# Swapping residues in an antibody Fv against a curlin-associated protein

The target, a curlin-associated protein from Betaproteobacteria: MKKTVSFAAVVLALATVTAQAQTNCQYIGNQRVCNDAYGNSSTTQRIGNQNVTNYSNGGSATTQQIGNQNVTNYSNGESATSQLIGNQRVTNFSNGTSATTQQIGNQTVTNYSDGRTVTCQNIGNQRVCN

The starting Fv, numbered sequentially along its heavy (H:) and light (L:) chains: VH: QVQLKQSGPGLVQPGGSLSITCTVSGFSLTSYNVHWVRQSPGKGLEWLGVINGNGKTLYNTPFTSRLSINKDNSKSQVFFKMNSLQSNDTAIYYCARPDFFGHGTLDYWGQGTLVTVSA VL: DIQMTQSPVILSVSPGERVSFSCRASQSVYNNLHWYQQRTNGSPRLLIKYVSSLESGIPSRFSGSGSGTDFTLSINSVESEDIADYYCQQGYSPPTTFGAGTKLELK

The predicted pose of the binder on its target:
């Protein structure tokens, strides 16, 4: 079985609540809802061939697959493209930064070029990221 | 260019109210959170609260009964109001903005507003 | 609340010397630890985010290290423009909290 990051994991990495603290995500019906300790939240749902994320800061994002890439457009005018390269998902942002996401055991680890590291794992029916 | 410009210094009598306007440029208040931090000789840098892009607020617990943060997105203004000031509220008050994703940093700061609570 | 403890209160050094600033958190903040510089009469200025990532325009003589609860800011050769107060900040858990600062001065 290949240990690649799924489309849902990429959406999480790109569309995760812009939080300063630990984040918890779970599905509520057909929506993925994420919250952090600062009260920041996001909801993501599939609408047609796109994932649409709404953030508590008022912003939004849409993600769709175009060829072998996932393309995300943010409401602030920025964008991101991601694709699988070997066993890693590499994401490039329009501001020149980047991220890599890979599965390590029961965790996914995303390293951002600005120094942030996000480690996620499933705990029961929740996904917890630190 | 991202800028946060604050209204000028204030002198407040004990028990009085403080109002500061933070006028922003180079970004939309619908897309970014704005935080408030004060700096005093006694407690140093102290986080007061945040207003999110959709207008939700979170206040630091000691201030919940006397702090109100509001904004007008179309005027690019954030309004900070604190009631019942006492001498230990004398401080420099800052508004500050994180990045779009809120990665735990305060990337841009206003110039600060000195507030003195006179005896 | 997560308490951030900085030491020492004052660092006095000669130009060109290496200095280190210590910051300790009362519980793990993972890598959500940031450093700010504040010059006299200025606002805080973000220097380093997420322990070790330098902000654009910050000289390479600044570096950061640590994880979990123990963090260090270093200047490998102090210059006169580095005279300032330095603060660490955890962004992991509300309220976001700052250390009391370390003042850097020249002998």
């Amino acid at each position: 079985m290949k240990k690649t990051v799924s489309f849902a994991a990429v959406v999480l990495a790109l569309a995760t609540v812009t939080a300063q603290a630990q984040t918890n995500c779970q599905y509520i019906g057909n929506q993925r809802v994420c919250n952090d300790a600062y009260g920041n939240s996001s909801t993501t749902q599939r609408i047609g061939n796109q994932n649409v994320t709404n953030y508590s800061n008022g912003g939004s994002a849409t993600t769709q697959q175009i060829g072998n890439q996932n393309v995300t457009n943010y409401s602030n005018g920025e964008s991101a493209t991601s694709q699988l390269i070997g066993n890693q998902r590499v994401t490039n942002f329009s501001n020149g930064t980047s991220a890599t996401t890979q599965q390590i055991g029961n965790q996914t680890v995303t390293n951002y070029s600005d120094g942030r590291t996000v480690t996620c794992q499933n705990i029961g029916n929740q996904r917890v990221c630190n | 260019q991202v800028q946060l410009k604050q209204s000028g210094p204030g002198l407040v009598q004990p028990g009085g109210s403080l109002s500061i306007t933070c006028t922003v440029s180079g970004f939309s208040l619908t897309s970014y959170n704005v935080h408030w931090v004060r700096q005093s000789p006694g407690k140093g840098l102290e986080w007061l609260g945040v207003i999110n892009g959709n207008g939700k607020t979170l206040y630091n617990t000691p201030f919940t009964s006397r702090l109100s943060i509001n904004k007008d997105n179309s005027k690019s203004q954030v309004f900070f109001k604190m009631n019942s000031l006492q001498s230990n509220d004398t401080a420099i008050y800052y508004c500050a903005r994180p990045d779009f994703f809120g990665h735990g940093t305060l990337d841009y700061w206003g110039q600060g507003t000195l507030v003195t609570v006179s005896a | 609340d997560i308490q951030m403890t900085q030491s020492p209160v004052i660092l006095s050094v000669s130009p060109g010397e290496r200095v280190s600033f210590s910051c300790r958190a009362s519980q793990s903040v993972y890598n959500n630890l940031h450093w700010y510089q504040q010059r006299t009469n200025g606002s805080p200025r973000l220097l380093i985010k997420y322990v070790s990532s330098l902000e654009s325009g910050i000289p390479s003589r600044f570096s950061g290290s640590g994880s979990g609860t123990d963090f260090t800011l270093s200047i490998n050769s102090v210059e006169s423009e580095d005279i300032a107060d330095y603060y660490c900040q955890q962004g992991y858990s509300p309220p976001t909290t700052f250390g009391a600062g370390t003042k850097l001065e020249l002998k």

Every structure and binding outcome here was computed, and none was measured.

## Trial 1: H:G53S, H:F100W and L:Y50T

These swaps fell in CDR-H2, CDR-H3 and CDR-L2. The starting Fv could not be placed reliably on the target, so the old contacts were unknown. Under the swaps, the predicted interface became stronger, and this variant became the running best.

H:S53 rested against N57 (target residues carry no prefix), and L:T50 against A19 and R116. H:W100 lay across Y55, N57, G59 and N76, its backbone hydrogen-bonding to N57. The broad indole may have anchored the loop, though no swap was tested alone.

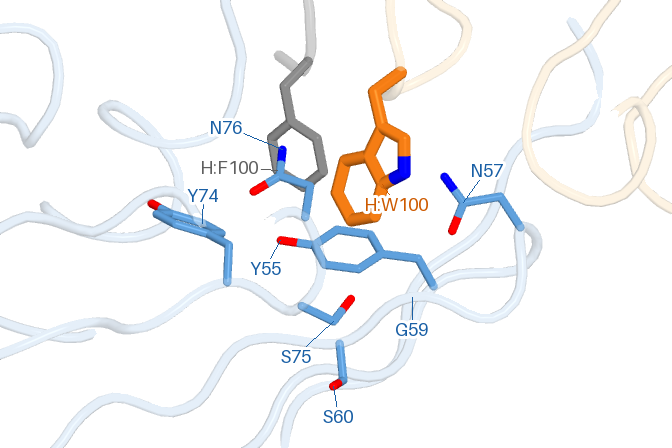
H:F100W beside Y55, N57 and N76, with the old side chain gray, the new one orange and target residues blue. These views use one predicted model apiece and draw its polar contacts as dashes; the discussion ignores those that don't recur across predictions.

## Trial 2: H:F101Y and L:G91S

H:F101 in CDR-H3 leaned on Y55, while the backbone of L:G91 in CDR-L3 hydrogen-bonded to Y38. With these swaps, predicted binding weakened, and both were dropped.

H:Y101 hydrogen-bonded to N76 and E78, and L:S91 kept the Y38 bond. However, H:W100 left Y55 and L:Y92 left A21, so lost packing may have outweighed the new bonds.

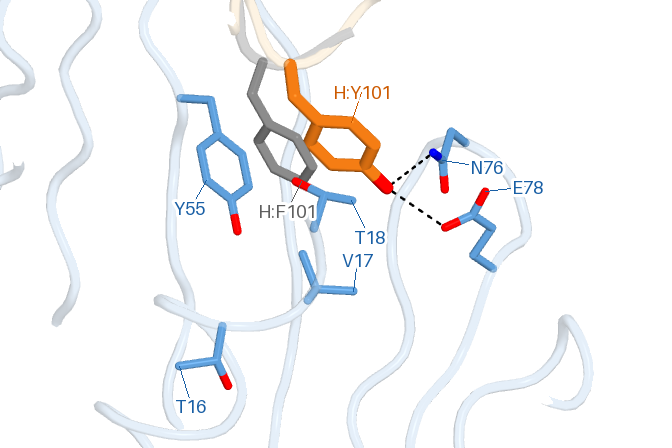
H:F101Y near Y55, N76 and E78.

## Trial 3: H:W100F, L:Y30N and L:P94Q

H:W100 covered the N57 patch, L:Y30 in CDR-L1 touched N130, and L:P94 in CDR-L3 met A37 and Y38. What the swaps did was sharply reduce predicted binding, so they were discarded.

No reliable placement remained. Shrinking aromatic side chains and removing a rigid proline could have cost both surface and loop shape.

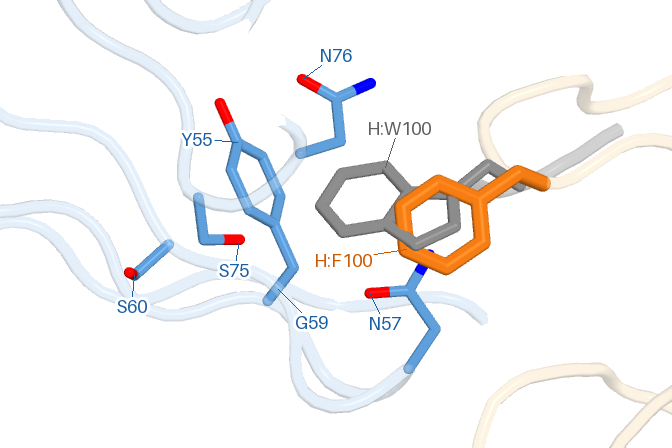
H:W100F beside Y55, N57 and G59.

## Trial 4: H:G102L, L:S52V and L:S53Y

The backbone of H:G102 in CDR-H3 hydrogen-bonded to N40. In CDR-L2, L:S52 grazed D114 through R116, and L:S53 grazed D114. Introducing the swaps lowered predicted binding, and the running best stood.

H:L102 traded the N40 bond for packing against Q20, and H:W100 lost Y55 and N76. L:V52 found no lasting partner, while L:Y53 only brushed D114. Leucine may have distorted a loop that relied on glycine's flexibility.

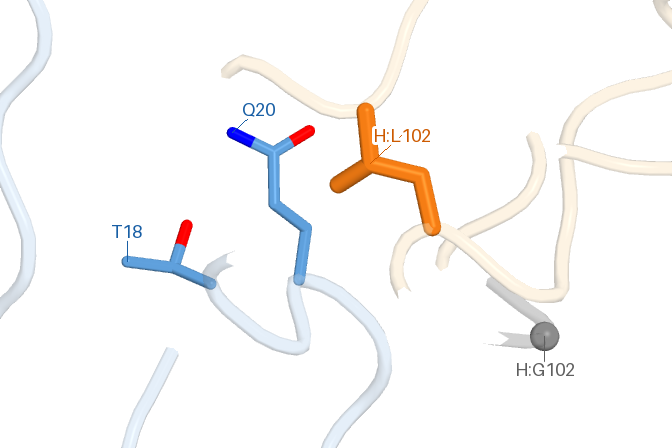
H:G102L near T18 and Q20, with the old binder laid onto the new pose.

## Trial 5: L:N31S, L:S52F and L:G91S

L:N31 in CDR-L1 skimmed A19 and V118, L:S52 skimmed D114 through R116, and L:G91 bonded to Y38. In this variant, predicted recognition improved over the running best, and all three swaps were kept.

L:F52 lay along D114, G115 and R116, while L:S31 also met R116. L:S91 added a hydrogen bond to the Q20 backbone, and H:T105 engaged Q20 too, although heavy-chain bonds to T18 and A19 disappeared. Fuller packing and a better grip on Q20 plausibly shared the credit.

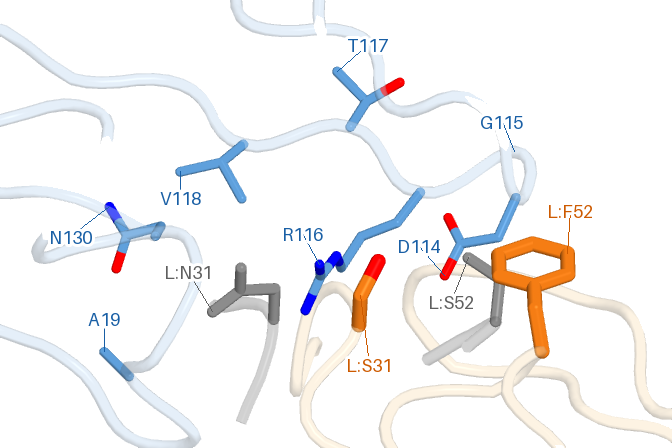
L:S52F and L:N31S around D114, G115 and R116.

## Trial 6: H:N54Y, H:H103Y and L:S31W

H:N54 in CDR-H2 brushed S56, H:H103 in CDR-H3 pressed on Q20, and L:S31 sat against R116. As modeled, the swaps appeared to impair binding severely, and none was kept.

The Fv no longer had a dependable pose. Any of the larger rings might have crowded the interface.

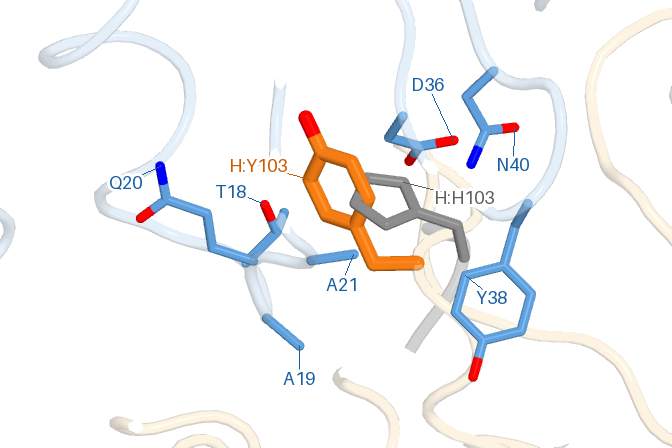
H:H103Y among Q20, D36, Y38 and N40.

## Trial 7: L:Y30A

The ring of L:Y30 rested against N130, the last residue of the target sequence. Under L:Y30A, the predicted interface became weaker, so tyrosine stayed.

Alanine still reached N130, but heavy-chain contacts rearranged, with H:W100 and H:F101 leaving Y55. This lone swap suggested that a methyl group offered too little surface in place of the ring.

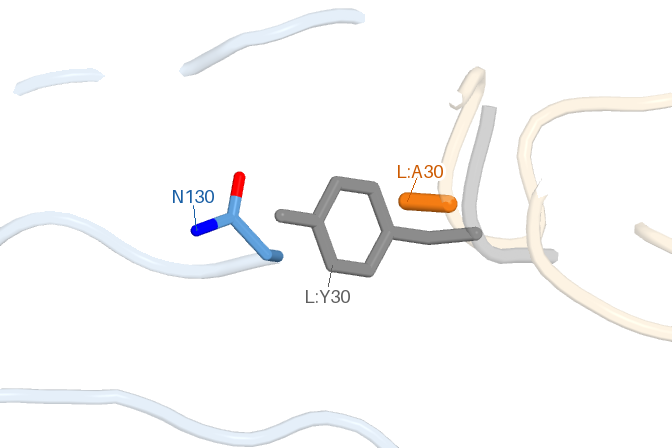
L:Y30A next to N130.

## Trial 8: H:T105S and L:S53D

H:T105 in CDR-H3 held Q20 through packing and through backbone and side-chain hydrogen bonds. L:S53 hydrogen-bonded to D114. With these swaps, predicted binding weakened greatly, and both were rejected.

The variant could not be placed with confidence. Serine lacks threonine's methyl group, and aspartate could repel the similarly charged D114, so either might have been responsible.

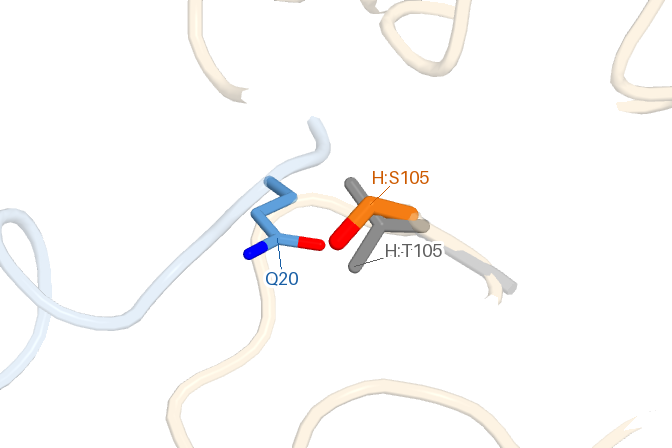
H:T105S beside Q20, with the variant laid onto the earlier design's pose.

## Trial 9: H:G104S

H:G104 in CDR-H3 made only glancing contact with Q20. What this swap did was boost predicted binding, giving a new running best.

H:S104 hydrogen-bonded to Q20 through its backbone, and H:L58 and L:T96 gained contacts with Y38, although some packing against Y55 was lost. Because the Q20 bond came from the backbone, serine probably helped by shaping the loop.

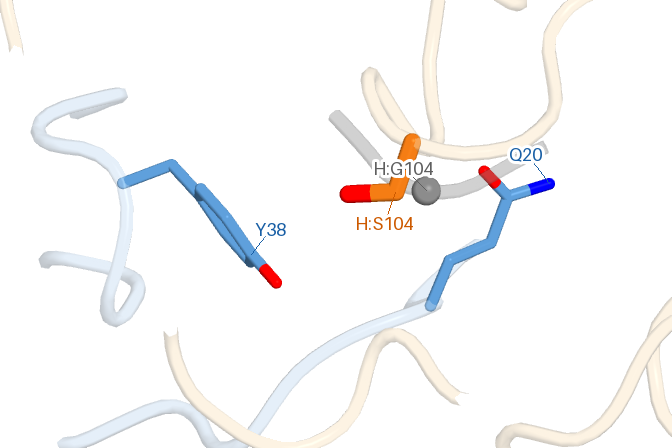
H:G104S near Q20 and Y38.

## Trial 10: H:G102D and L:K49L

H:G102 now lightly touched T18, Q20 and D36, and the framework residue L:K49 grazed Q20. Introducing the pair lowered predicted binding steeply, so neither was kept.

H:D102 packed against Q20 and hydrogen-bonded to it, while L:L49 stayed peripheral. H:S104 and H:T105 lost their backbone bonds to Q20, hinting that aspartate competed with its own neighbors.

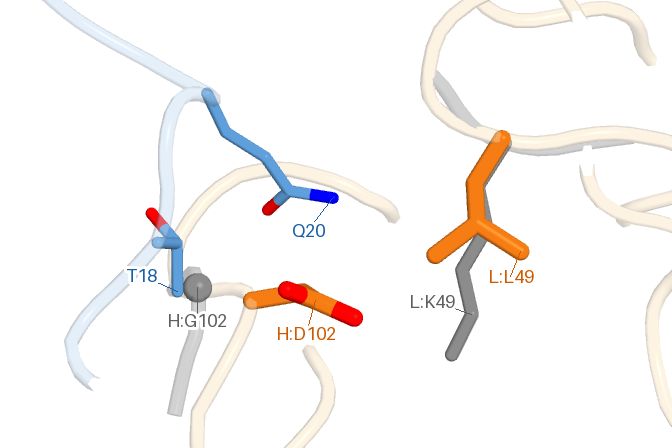
H:G102D and L:K49L around T18 and Q20.

## Trial 11: H:N54D and L:S53R

H:N54 scarcely reached S56, and L:S53 now only skimmed D114. In this variant, predicted recognition roughly equaled that of the running best, which stayed in place.

H:D54 still grazed S56, and L:R53 merely brushed N95 and D114. Both charges probably sat too near the rim to matter.

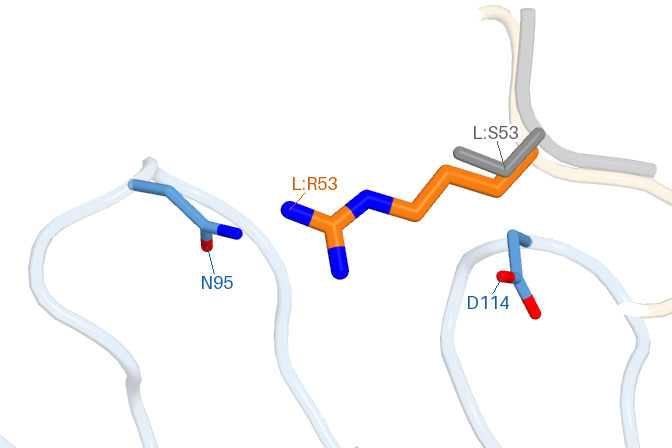
L:S53R near N95 and D114.

## Trial 12: H:H103S and L:S93N

H:H103 now leaned on N40, while L:S93 in CDR-L3 skimmed A37 and Y38. The modeled swaps appeared to leave binding essentially unaffected and were not carried forward.

H:S103 hydrogen-bonded to D36, and L:N93 made only faint contacts. H:G102 regained its N40 bond as H:S104 lost its Q20 bond, so gains and losses may have canceled.

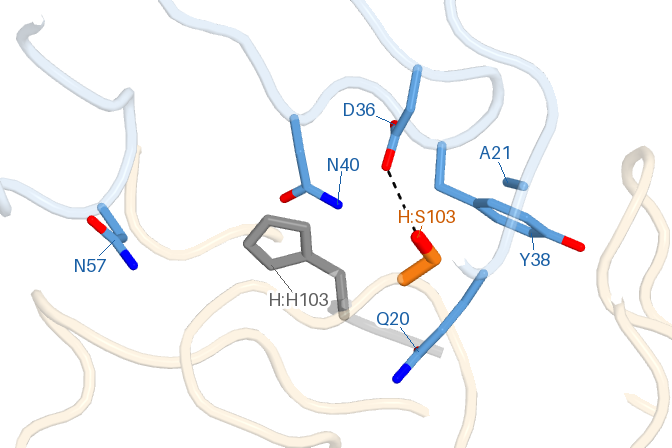
H:H103S among Q20, D36 and N40.

## Trial 13: H:F101Y and L:Y92L

H:F101 touched T18, Y74 and N76. L:Y92 in CDR-L3 packed and paired backbones with Q22, and its side chain hydrogen-bonded to Q22 and N130. Under these swaps, the predicted interface became stronger, and both joined the running best.

H:Y101 kept T18 and N76, adding a hydrogen bond to N76. L:L92 preserved the backbone pairing and nestled against Q22 and N130, suggesting that fit mattered more than a hydroxyl there. H:F101Y had been part of a losing pair in trial 2, so its partner swap or the intervening changes likely made the difference.

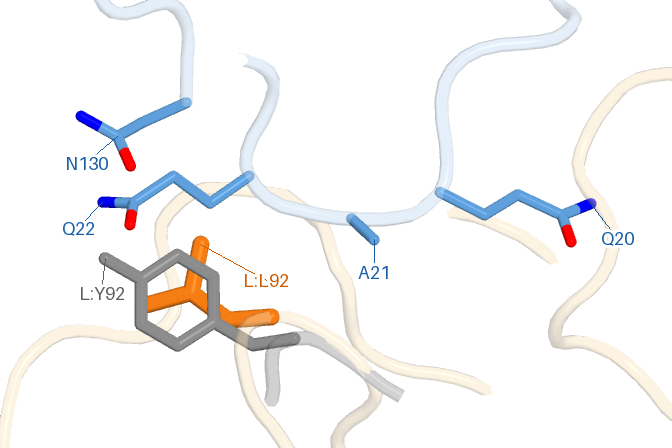
L:Y92L beside Q22 and N130.

## Trial 14: H:Y101L and L:S91G

H:Y101 engaged T18 and N76, while L:S91 bridged Q20 and Y38 with hydrogen bonds. With these swaps, predicted binding weakened sharply, and the running best stood.

H:L101 moved to Y55, and L:G91 kept only passing contacts. H:S104, H:T105 and L:H34 all lost interactions with Q20, suggesting that the serine had helped organize that site, though the leucine could also have contributed.

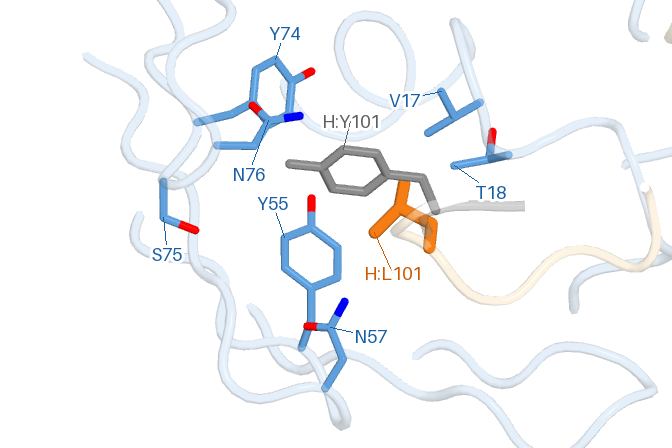
H:Y101L near T18, Y55 and N76.

## Trial 15: L:Y30L, L:T50V and L:P94Q

L:Y30 met N130, L:T50 met R116, and L:P94 lay against A37 and Y38. What the swaps did was greatly reduce predicted binding, and all were dropped.

Locally, L:L30 kept N130, L:V50 added Q20 and L:Q94 lost A37. But the pose shifted, and H:Y101 lost its packing against T18 and N76. Removing the proline may have loosened CDR-L3, though it was never tested alone.

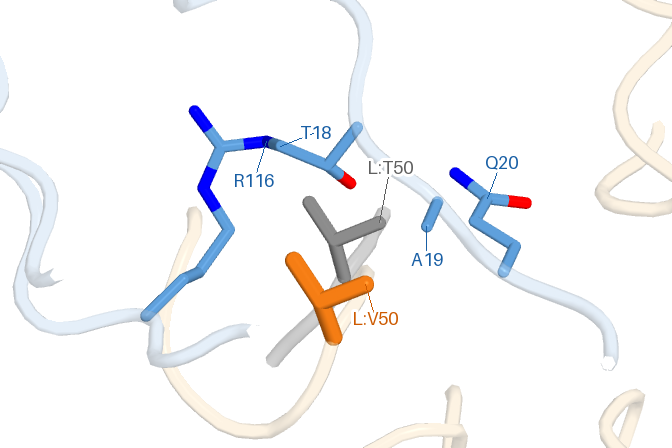
L:T50V near Q20 and R116.

## Trial 16: H:Y101L, H:G102L and L:L92Y

H:Y101 held T18 and N76, H:G102 grazed T18, Q20 and D36, and L:L92 touched Q22 and N130. Introducing these swaps lowered predicted binding substantially, leaving the running best unchanged.

L:Y92 recovered its earlier hydrogen bonds and H:L102 engaged Q20, but H:L101 had no consistent partner. Losing the ring and the neighboring glycine probably cost more than those contacts returned.

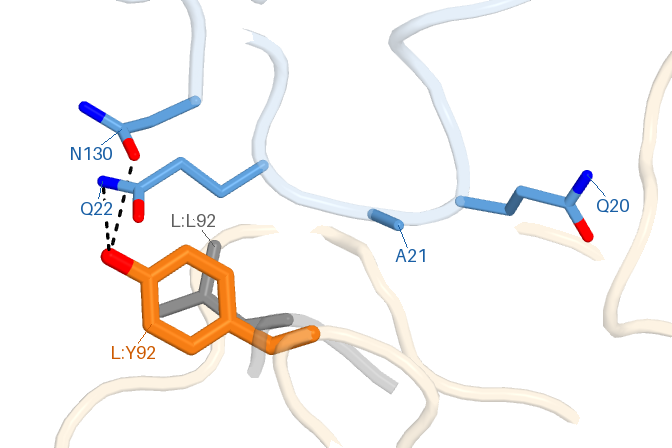
L:L92Y beside Q22 and N130.

## Trial 17: L:Y30A, L:S31G and L:T96H

L:Y30 touched N130, L:S31 met R116 and hydrogen-bonded to the T117 backbone, and L:T96 in CDR-L3 rested on Y38. In this variant, predicted recognition was far poorer than in the running best, and it was set aside.

L:H96 hydrogen-bonded to Y38, but L:A30 and L:G31 hardly reached the target. The pose moved, and H:S104 and H:T105 lost their backbone bonds to Q20. A trimmed CDR-L1, the bulkier histidine or both may have displaced the Fv.

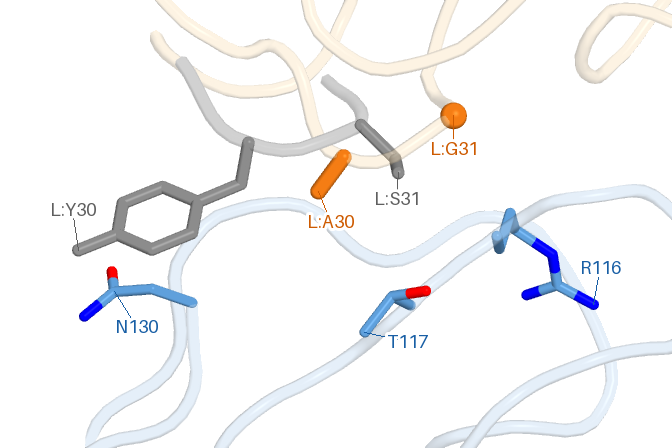
L:S31G and L:Y30A near R116, T117 and N130.

## The overall best design

The best design came from trial 13: VH: QVQLKQSGPGLVQPGGSLSITCTVSGFSLTSYNVHWVRQSPGKGLEWLGVINSNGKTLYNTPFTSRLSINKDNSKSQVFFKMNSLQSNDTAIYYCARPDWYGHSTLDYWGQGTLVTVSA VL: DIQMTQSPVILSVSPGERVSFSCRASQSVYSNLHWYQQRTNGSPRLLIKTVFSLESGIPSRFSGSGSGTDFTLSINSVESEDIADYYCQQSLSPPTTFGAGTKLELK

It carried H:G53S, H:F100W, H:F101Y, H:G104S, L:N31S, L:Y50T, L:S52F, L:G91S and L:Y92L. Its interface was confidently modeled, and its predicted binding far exceeded that of the start.

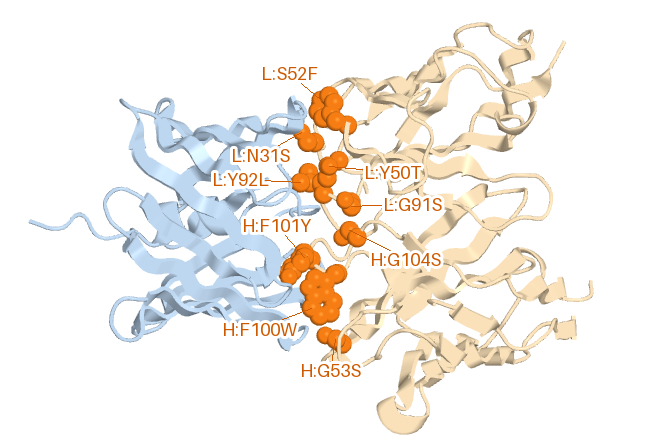
The final complex, with the target pale blue, the binder pale orange and side chains that differ from the start as orange spheres.

## What this target wants from a binder

The predictions favored small polar residues around Q20: serine at H:104 and L:91, and threonine at H:105. Y38 was held by packing from H:W47, H:L58, L:P94 and L:T96, together with CDR-L3 backbone hydrogen bonds.

Around that center, they favored broad side chains: tryptophan at H:100 over N57 and G59, tyrosine at H:101 against T18 and N76, and phenylalanine at L:52 along D114 through R116. Tyrosine at L:30 and leucine at L:92 covered N130, while the compact L:S31 and L:T50 met R116. Only H:G104S and L:Y30A were tested alone, so the other preferences are less certain.

The predictions argued against trimming L:Y30 and, in combined swaps, against leucine or aspartate at H:102, leucine at H:101 and glutamine at L:94. New hydrogen bonds did not rescue variants in which both H:S104 and H:T105 lost their backbone hold on Q20.